The starting design is a nanobody that sits against its target, a pyrin domain-containing protein from the carp family (Cyprinidae), using all three CDR loops.

Target: MASVKRLLYDTLDDLEEGKLKRFKSFLREDGPIPASVLGKADATDTVDQMLDCLGPESAVKITLDILKKMNQNQLAKCLEDKHTEVVLSFGSEKKHTEGNPVADIGLRLPLYS

Starting binder: QVQLQESGGGLVQAGGSLRLSCAASGSISYFSIMGWYRQAPGKLRELVAAIRYSGSAEYADSVKGRFTISRDNAKNTVYLQMNSLKAEDTAVYYCNAEAYVGYTFVDYWGQGTQVTVSS

A model of the two together, with the target as the first chain:
Amino acid sequence: MASVKRLLYDTLDDLEEGKLKRFKSFLREDGPIPASVLGKADATDTVDQMLDCLGPESAVKITLDILKKMNQNQLAKCLEDKHTEVVLSFGSEKKHTEGNPVADIGLRLPLYS
Amino acid sequence: QVQLQESGGGLVQAGGSLRLSCAASGSISYFSIMGWYRQAPGKLRELVAAIRYSGSAEYADSVKGRFTISRDNAKNTVYLQMNSLKAEDTAVYYCNAEAYVGYTFVDYWGQGTQVTVSS
């Protein structure tokens, strides 16, 4: 959760001026996040809403899909690569460190696909 | 393909309690909104309660204060604790779960479990 949250914040912060509005337009379509909430949301708010409604794995997946629809393919590639790194290192570290699953930070990261 | 399996329904006396469970299995590991609907004989199916991934919930007015929805994301399971049951709560209760699949949001439904409240 925390690592995924940082990746999503960084990704949306890297959108050029005006692109957040278009991102939110895609996110609003047929999704569970109310349009009134998204209309007022900055990048940070948008990430928080995605994580609240969808959870970390679906939030990453929908973000990748939207970025590709917006022809932000390099940003999508970067997010995808960094997310794969997070998932792999997290799985290895949880196995080795302790029986503390960091449940307090919402840690539950099964792999996509 | 996804299967939703409800359990916990049955016959209960008015004023009593039941706890419904619904576990999702199959190829989908993550659900956004999960919830419960009900349908009484001769009535349309209606929303009872819905819960976001985070645990934030909303309820139909007719059940507020009596029913509590919760979820366990690790088990892909949603629960409905039903207290202070009334005859009008008699219905088939259906589990619902939404997932982002194939570039769209898809709703999945369980088969339903009967709840009967006797006076």
């Amino acid at each position: 959760m925390a690592s995924v949250k940082r990746l999503l914040y960084d990704t949306l912060d890297d959108l050029e001026e005006g692109k957040l509005k278009r991102f939110k337009s895609f996110l609003r379509e047929d999704g569970p996040i109310p349009a009134s909430v998204l209309g007022k949301a900055d990048a940070t708010d948008t990430v928080d809403q995605m994580l609240d409604c969808l959870g970390p794995e679906s939030a990453v997946k929908i973000t990748l899909d939207i970025l590709k629809k917006m022809n932000q393919n390099q940003l999508a590639k970067c997010l995808e690569d960094k997310h794969t790194e997070v998932v792999l290192s997290f799985g290895s570290e949880k196995k080795h460190t302790e029986g503390n699953p960091v449940a307090d930070i919402g840690l539950r990261l099964p792999l996509y696909s | 393909q996804v299967q939703l399996q409800e359990s916990g329904g049955g016959l209960v006396q008015a004023g009593g309690s039941l706890r419904l469970s619904c576990a999702a299995s199959g190829s989908i590991s993550y659900f956004s909104i999960m919830g419960w609907y009900r349908q009484a004989p001769g009535k349309l199916r209606e929303l009872v309660a819905a819960i976001r991934y985070s645990g934030s919930a909303e309820y139909a007015d007719s059940v507020k204060g009596r029913f509590t929805i919760s979820r366990d994301n690790a088990k892909n399971t949603v629960y409905l604790q039903m207290n202070s049951l009334k005859a009008e709560d008699t219905a088939v209760y259906y589990c619902n779960a939404e997932a982002y699949v194939g570039y769209t949001f898809v709703d999945y439904w369980g088969q339903g479990t009967q709840v009967t409240v006797s006076s």

Residues are numbered sequentially along each chain, not by an antibody scheme. CDR1 touches target P32, L54, E57 and P110, CDR2 lies along target D52 to P56, and CDR3 reaches from target G31 and P32 to the helix bearing K61, I62 and D65. All structures and effects on binding described here are computed, not measured. Each candidate is compared with the parent sequence, the best design up to that point.

## Candidate 1: position 100

Binder Y100, in CDR3, packs against target K61, I62 and D65 and hydrogen-bonds to D65. It is changed from Y to F, and the predicted result is a large impairment of binding. The phenylalanine touches target I62 and I66 instead, and binder Y53 loses its backbone hydrogen bond to target D52. The missing hydroxyl probably anchored the ring at D65.

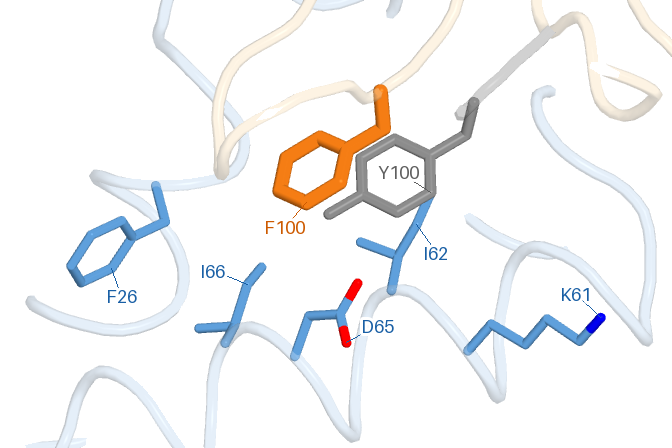
Y to F at position 100, with the old side chain gray, the new one orange, and target residues, including K61, I62, D65 and I66, blue. The close-ups each come from a single predicted structure, whose polar contacts are dashed; only those that persist from model to model count as bonds in the text.

## Candidate 2: position 30

Binder Y30, in CDR1, rests on target E57 and P110. Substituting Y to F leaves predicted affinity about the same. The pose shifts and only the E57 contact remains, so this hydroxyl seems dispensable.

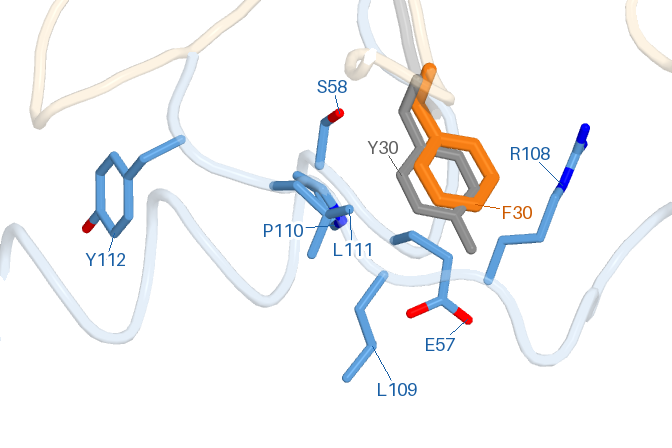
Y to F at position 30, near target E57 and P110.

## Candidate 3: position 98

Binder E98, in CDR3, only grazes target P32. Under E to Q, predicted affinity goes up. The glutamine also just brushes P32, but binder T104 gains a hydrogen bond to target D30. Removing a negative charge may let the loop settle closer to that aspartate. This candidate becomes the parent sequence.

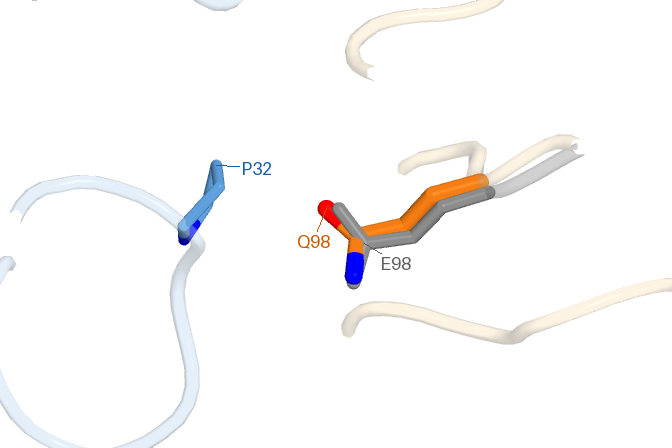
E to Q at position 98, beside target P32.

## Candidate 4: position 33

Binder I33, in CDR1, packs against target P32. It is changed from I to Y, and modelled binding is impaired. The tyrosine leaves P32 and makes only glancing contact with target C53, while binder T104 loses its bond to target D30. The ring may be too bulky here.

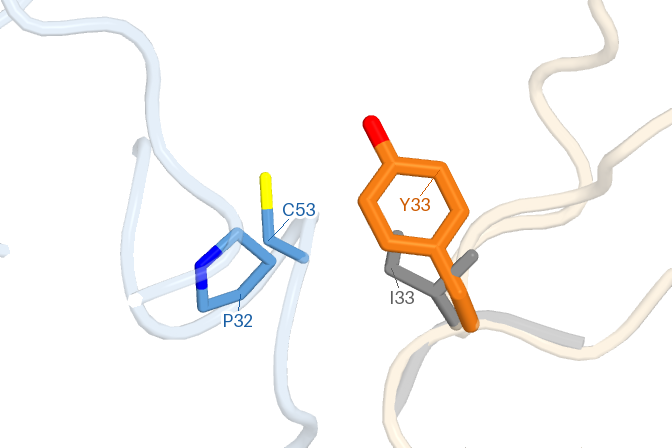
Y replacing I at position 33, with target P32 and C53.

## Candidate 5: position 54

Binder S54, in CDR2, hydrogen-bonds to target D52 through both backbone and side chain. Introducing S to R decreases predicted affinity. In a shifted pose, the arginine lies against target L51 and D52 and keeps the backbone bond, but forms no salt bridge. The short serine hydroxyl appears better placed to engage the aspartate.

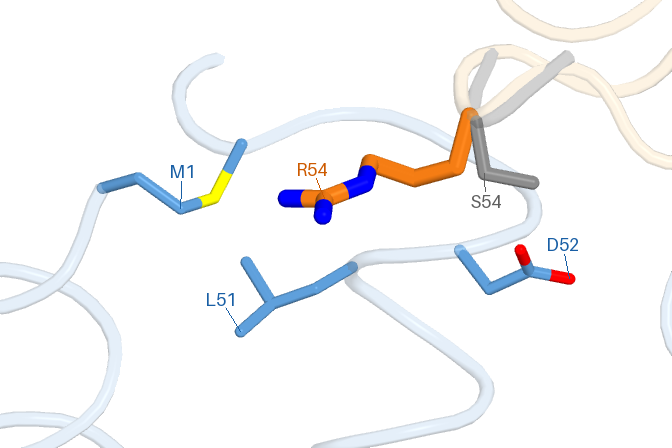
S to R at position 54, with target L51 and D52.

## Candidate 6: position 53

Binder Y53, in CDR2, covers target L54, G55 and P56 and makes a backbone hydrogen bond to target D52. Under Y to G, predicted affinity falls sharply. No reliable binding pose emerges. Glycine removes the ring's packing surface and probably loosens the loop as well.

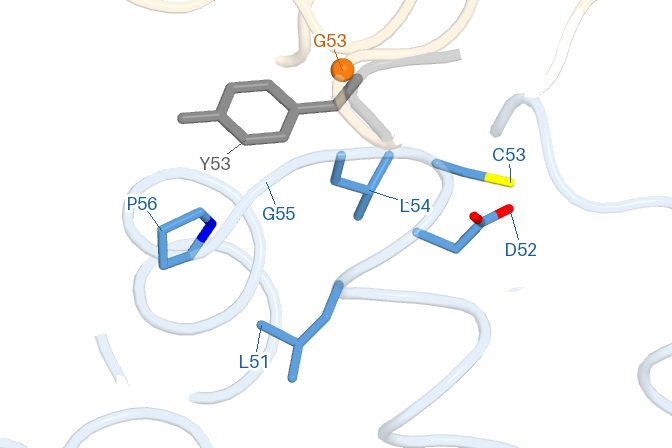
Y to G at position 53, laid onto the parent's pose beside target L51 to P56.

## Candidate 7: position 100

Y to F at position 100 returns, now alongside binder Q98, again removing the hydroxyl that bonds to target D65. Predicted binding is impaired. The ring once more moves to target I62 and I66, and binder Y53 and T104 lose their hydrogen bonds. New contacts, from binder Q98 to target D30 and G31 and from binder Y103 to target F26, apparently cannot compensate.

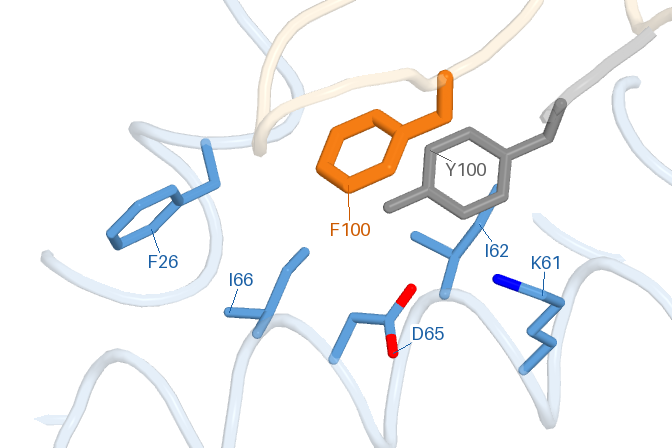
Y to F at position 100, with target F26, K61, I62, D65 and I66.

## Candidate 8: position 30

In the current parent sequence, binder Y30 touches only target E57. Introducing Y to N leaves computed affinity essentially unchanged. The asparagine hydrogen-bonds to E57, while the pose shifts and binder T104 loses its bond to target D30. Position 30 seems not to need a ring.

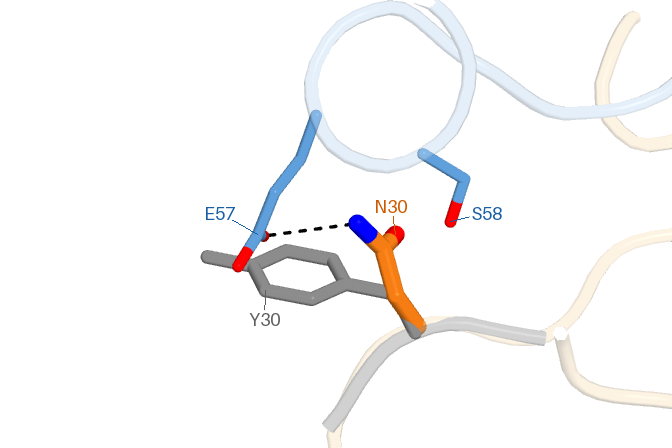
Y to N at position 30, near target E57 and S58, with the parent laid onto the new pose.

## Candidate 9: position 52

Binder R52, in CDR2, packs against target D52 and C53 and forms a salt bridge with D52. Under R to F, predicted affinity goes down. The binder adopts a different pose, with the ring on target C53 and L107. Hydrophobic contact seems a poor exchange for the charge pair.

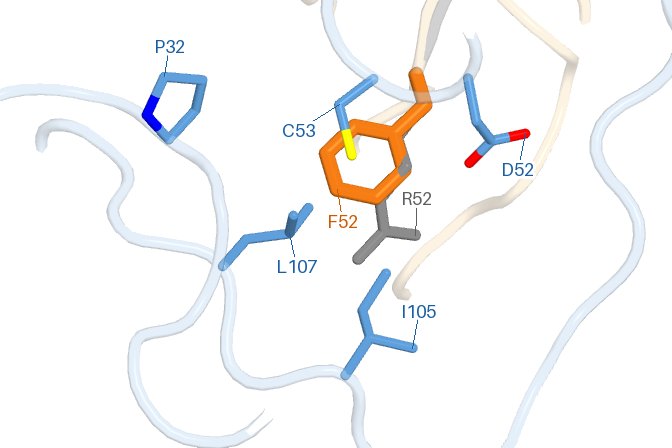
R to F at position 52, near target D52, C53 and L107, with the parent laid onto the new pose.

## Candidate 10: position 100

Binder Y100, which spans target K61, I62 and D65, is changed from Y to L. Weaker binding is predicted. Leucine touches target S58, K61 and I62 but not D65, to which it could offer no side-chain hydrogen bond. That loss likely matters, although binder T104 and F105 also let go of target D30 and I62, respectively.

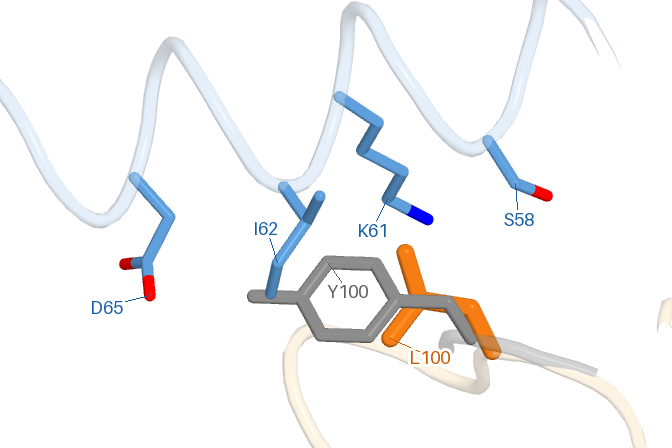
Y to L at position 100, with target S58, K61, I62 and D65.

## Candidate 11: position 100

Introducing Y to M at the same position, in place of the ring bonded to target D65, greatly decreases predicted affinity. Methionine touches the same residues as leucine, the pose shifts, and binder T104 loses its bond. Every replacement here gives up D65, suggesting that hydrophobic packing alone is insufficient. The contacts do not explain why methionine fares worse than leucine.

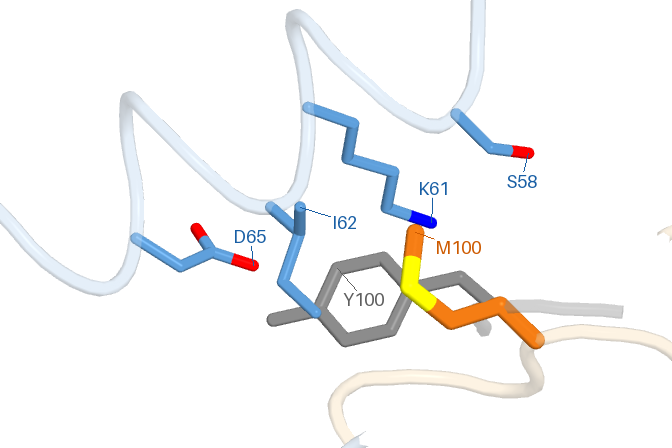
Y to M at position 100, with target S58, K61, I62 and D65.

## Candidate 12: position 105

Binder F105, in CDR3, packs against target D30, G31, P32, L54 and I62. Under F to L, predicted affinity drops steeply. The model cannot place this binder with confidence. Leucine is probably too small to bridge the target's loop and the neighboring helices.

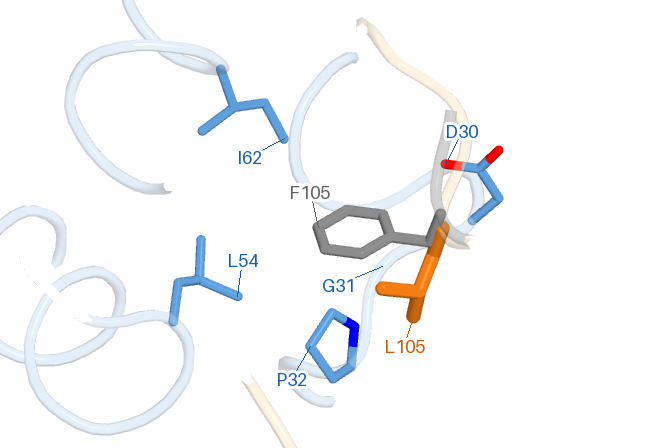
F to L at position 105, laid onto the parent's pose among target D30, G31, P32, L54 and I62.

## Candidate 13: position 33

Binder I33, resting on target P32, is changed from I to F. The prediction is for impaired binding. The ring contacts target P32 and C53, but the pose shifts and binder T104 loses its bond to target D30. Since tyrosine also falls short, aromatic bulk is the likelier problem than a hydroxyl.

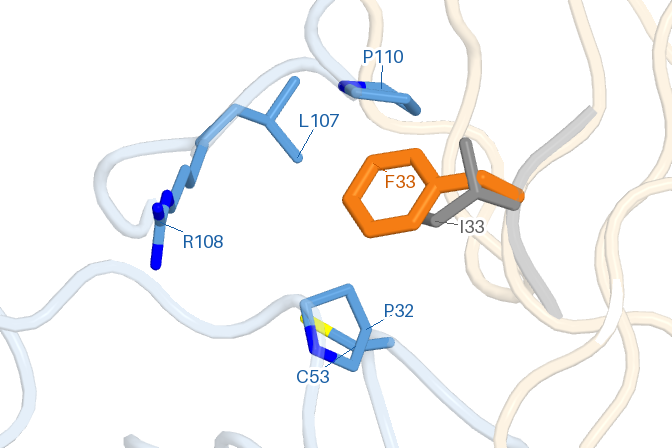
I to F at position 33, near target P32 and C53, with the parent laid onto the new pose.

## Candidate 14: position 105

The substitution F to Y adds a hydroxyl to the binder ring lying between target P32, L54 and I62. It decreases predicted affinity. Tyrosine keeps most of the contacts but loses target L54, and binder T104 loses its bond. This largely nonpolar site may accommodate the hydroxyl poorly.

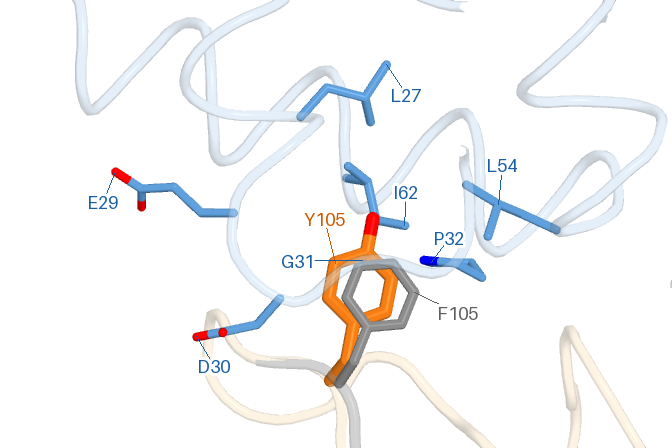
F to Y at position 105, with target D30, G31, P32, L54 and I62.

## Candidate 15: position 104

Binder T104, in CDR3, hydrogen-bonds to target D30. Under T to R, predicted affinity holds roughly steady. The pose shifts and the arginine finds no lasting partner. The T104 bond thus seems expendable, so its loss alone is unlikely to explain the earlier setbacks.

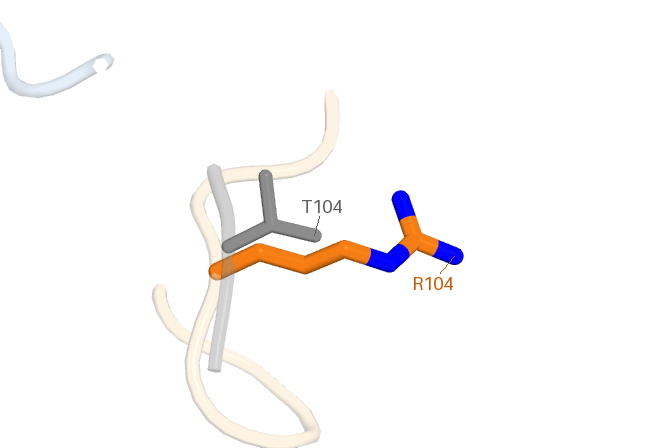
T to R at position 104, with the parent laid onto the new pose and no target residue close enough to draw.

## Candidate 16: position 53

Binder Y53, lying over target L54 to P56, is changed from Y to N. Predicted binding is severely impaired. As with glycine, no dependable pose is found. Both residues could in principle make the backbone bond to target D52, so the ring's packing is probably what is missed.

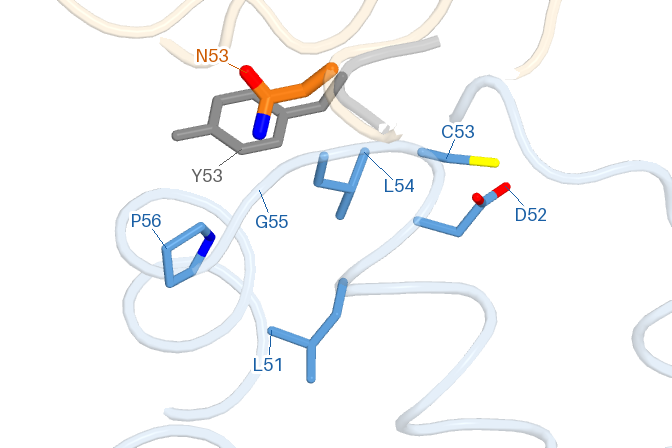
Y to N at position 53, laid onto the parent's pose beside target L51 to P56.

## Candidate 17: position 56

Binder S56, in CDR2, lies at the edge of contact with target D52. Introducing S to R increases predicted affinity. The pose shifts and the arginine forms a salt bridge with D52, alongside that of binder R52. Unlike arginine at position 54, it adds a charge pair without sacrificing a hydrogen bond, which likely explains the gain. This substitution is kept.

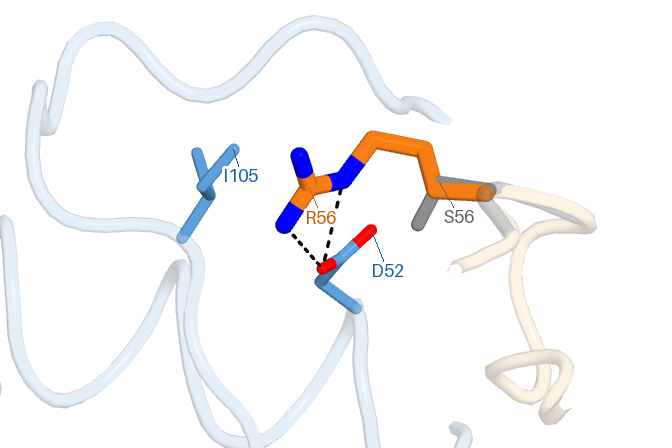
S to R at position 56, near target D52 and I105, with the parent laid onto the new pose.

## The resulting design

The best design carries E to Q at position 98 and S to R at position 56: QVQLQESGGGLVQAGGSLRLSCAASGSISYFSIMGWYRQAPGKLRELVAAIRYSGRAEYADSVKGRFTISRDNAKNTVYLQMNSLKAEDTAVYYCNAQAYVGYTFVDYWGQGTQVTVSS

It is predicted to bind far better than the starting design, with a confidently modelled interface. Its contacts also extend along the target's tail: binder E58 meets target G106 and L107, binder L47 and A50 meet target L109, and binder Y37, D107 and W109 meet target P110.

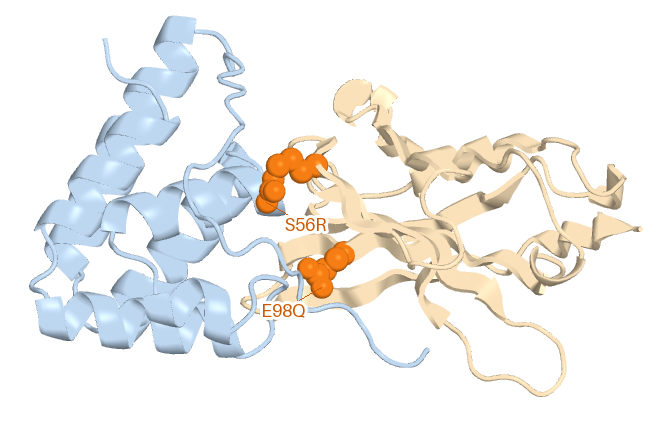
The final complex, with the target pale blue, the binder pale orange and the substituted side chains as orange spheres.

## What the target wants

The predictions favor surrounding target D52 with binder arginines at positions 52 and 56 and a small hydrogen-bonding serine at 54. They also favor three aromatic anchors in the binder: tyrosine at 53 over target L54 to P56, tyrosine at 100 with its hydroxyl on target D65, and phenylalanine at 105 between target P32, L54 and I62. Near target P32, compact isoleucine is preferred at binder position 33, and neutral glutamine over glutamate at 98. Binder positions 30 and 104 tolerate the changes tried.

The changes to avoid, by these predictions, are shrinking an aromatic anchor, removing the hydroxyl at 100 or adding one at 105, putting a ring at 33, and giving up the polar contacts that binder positions 52 and 54 make with target D52.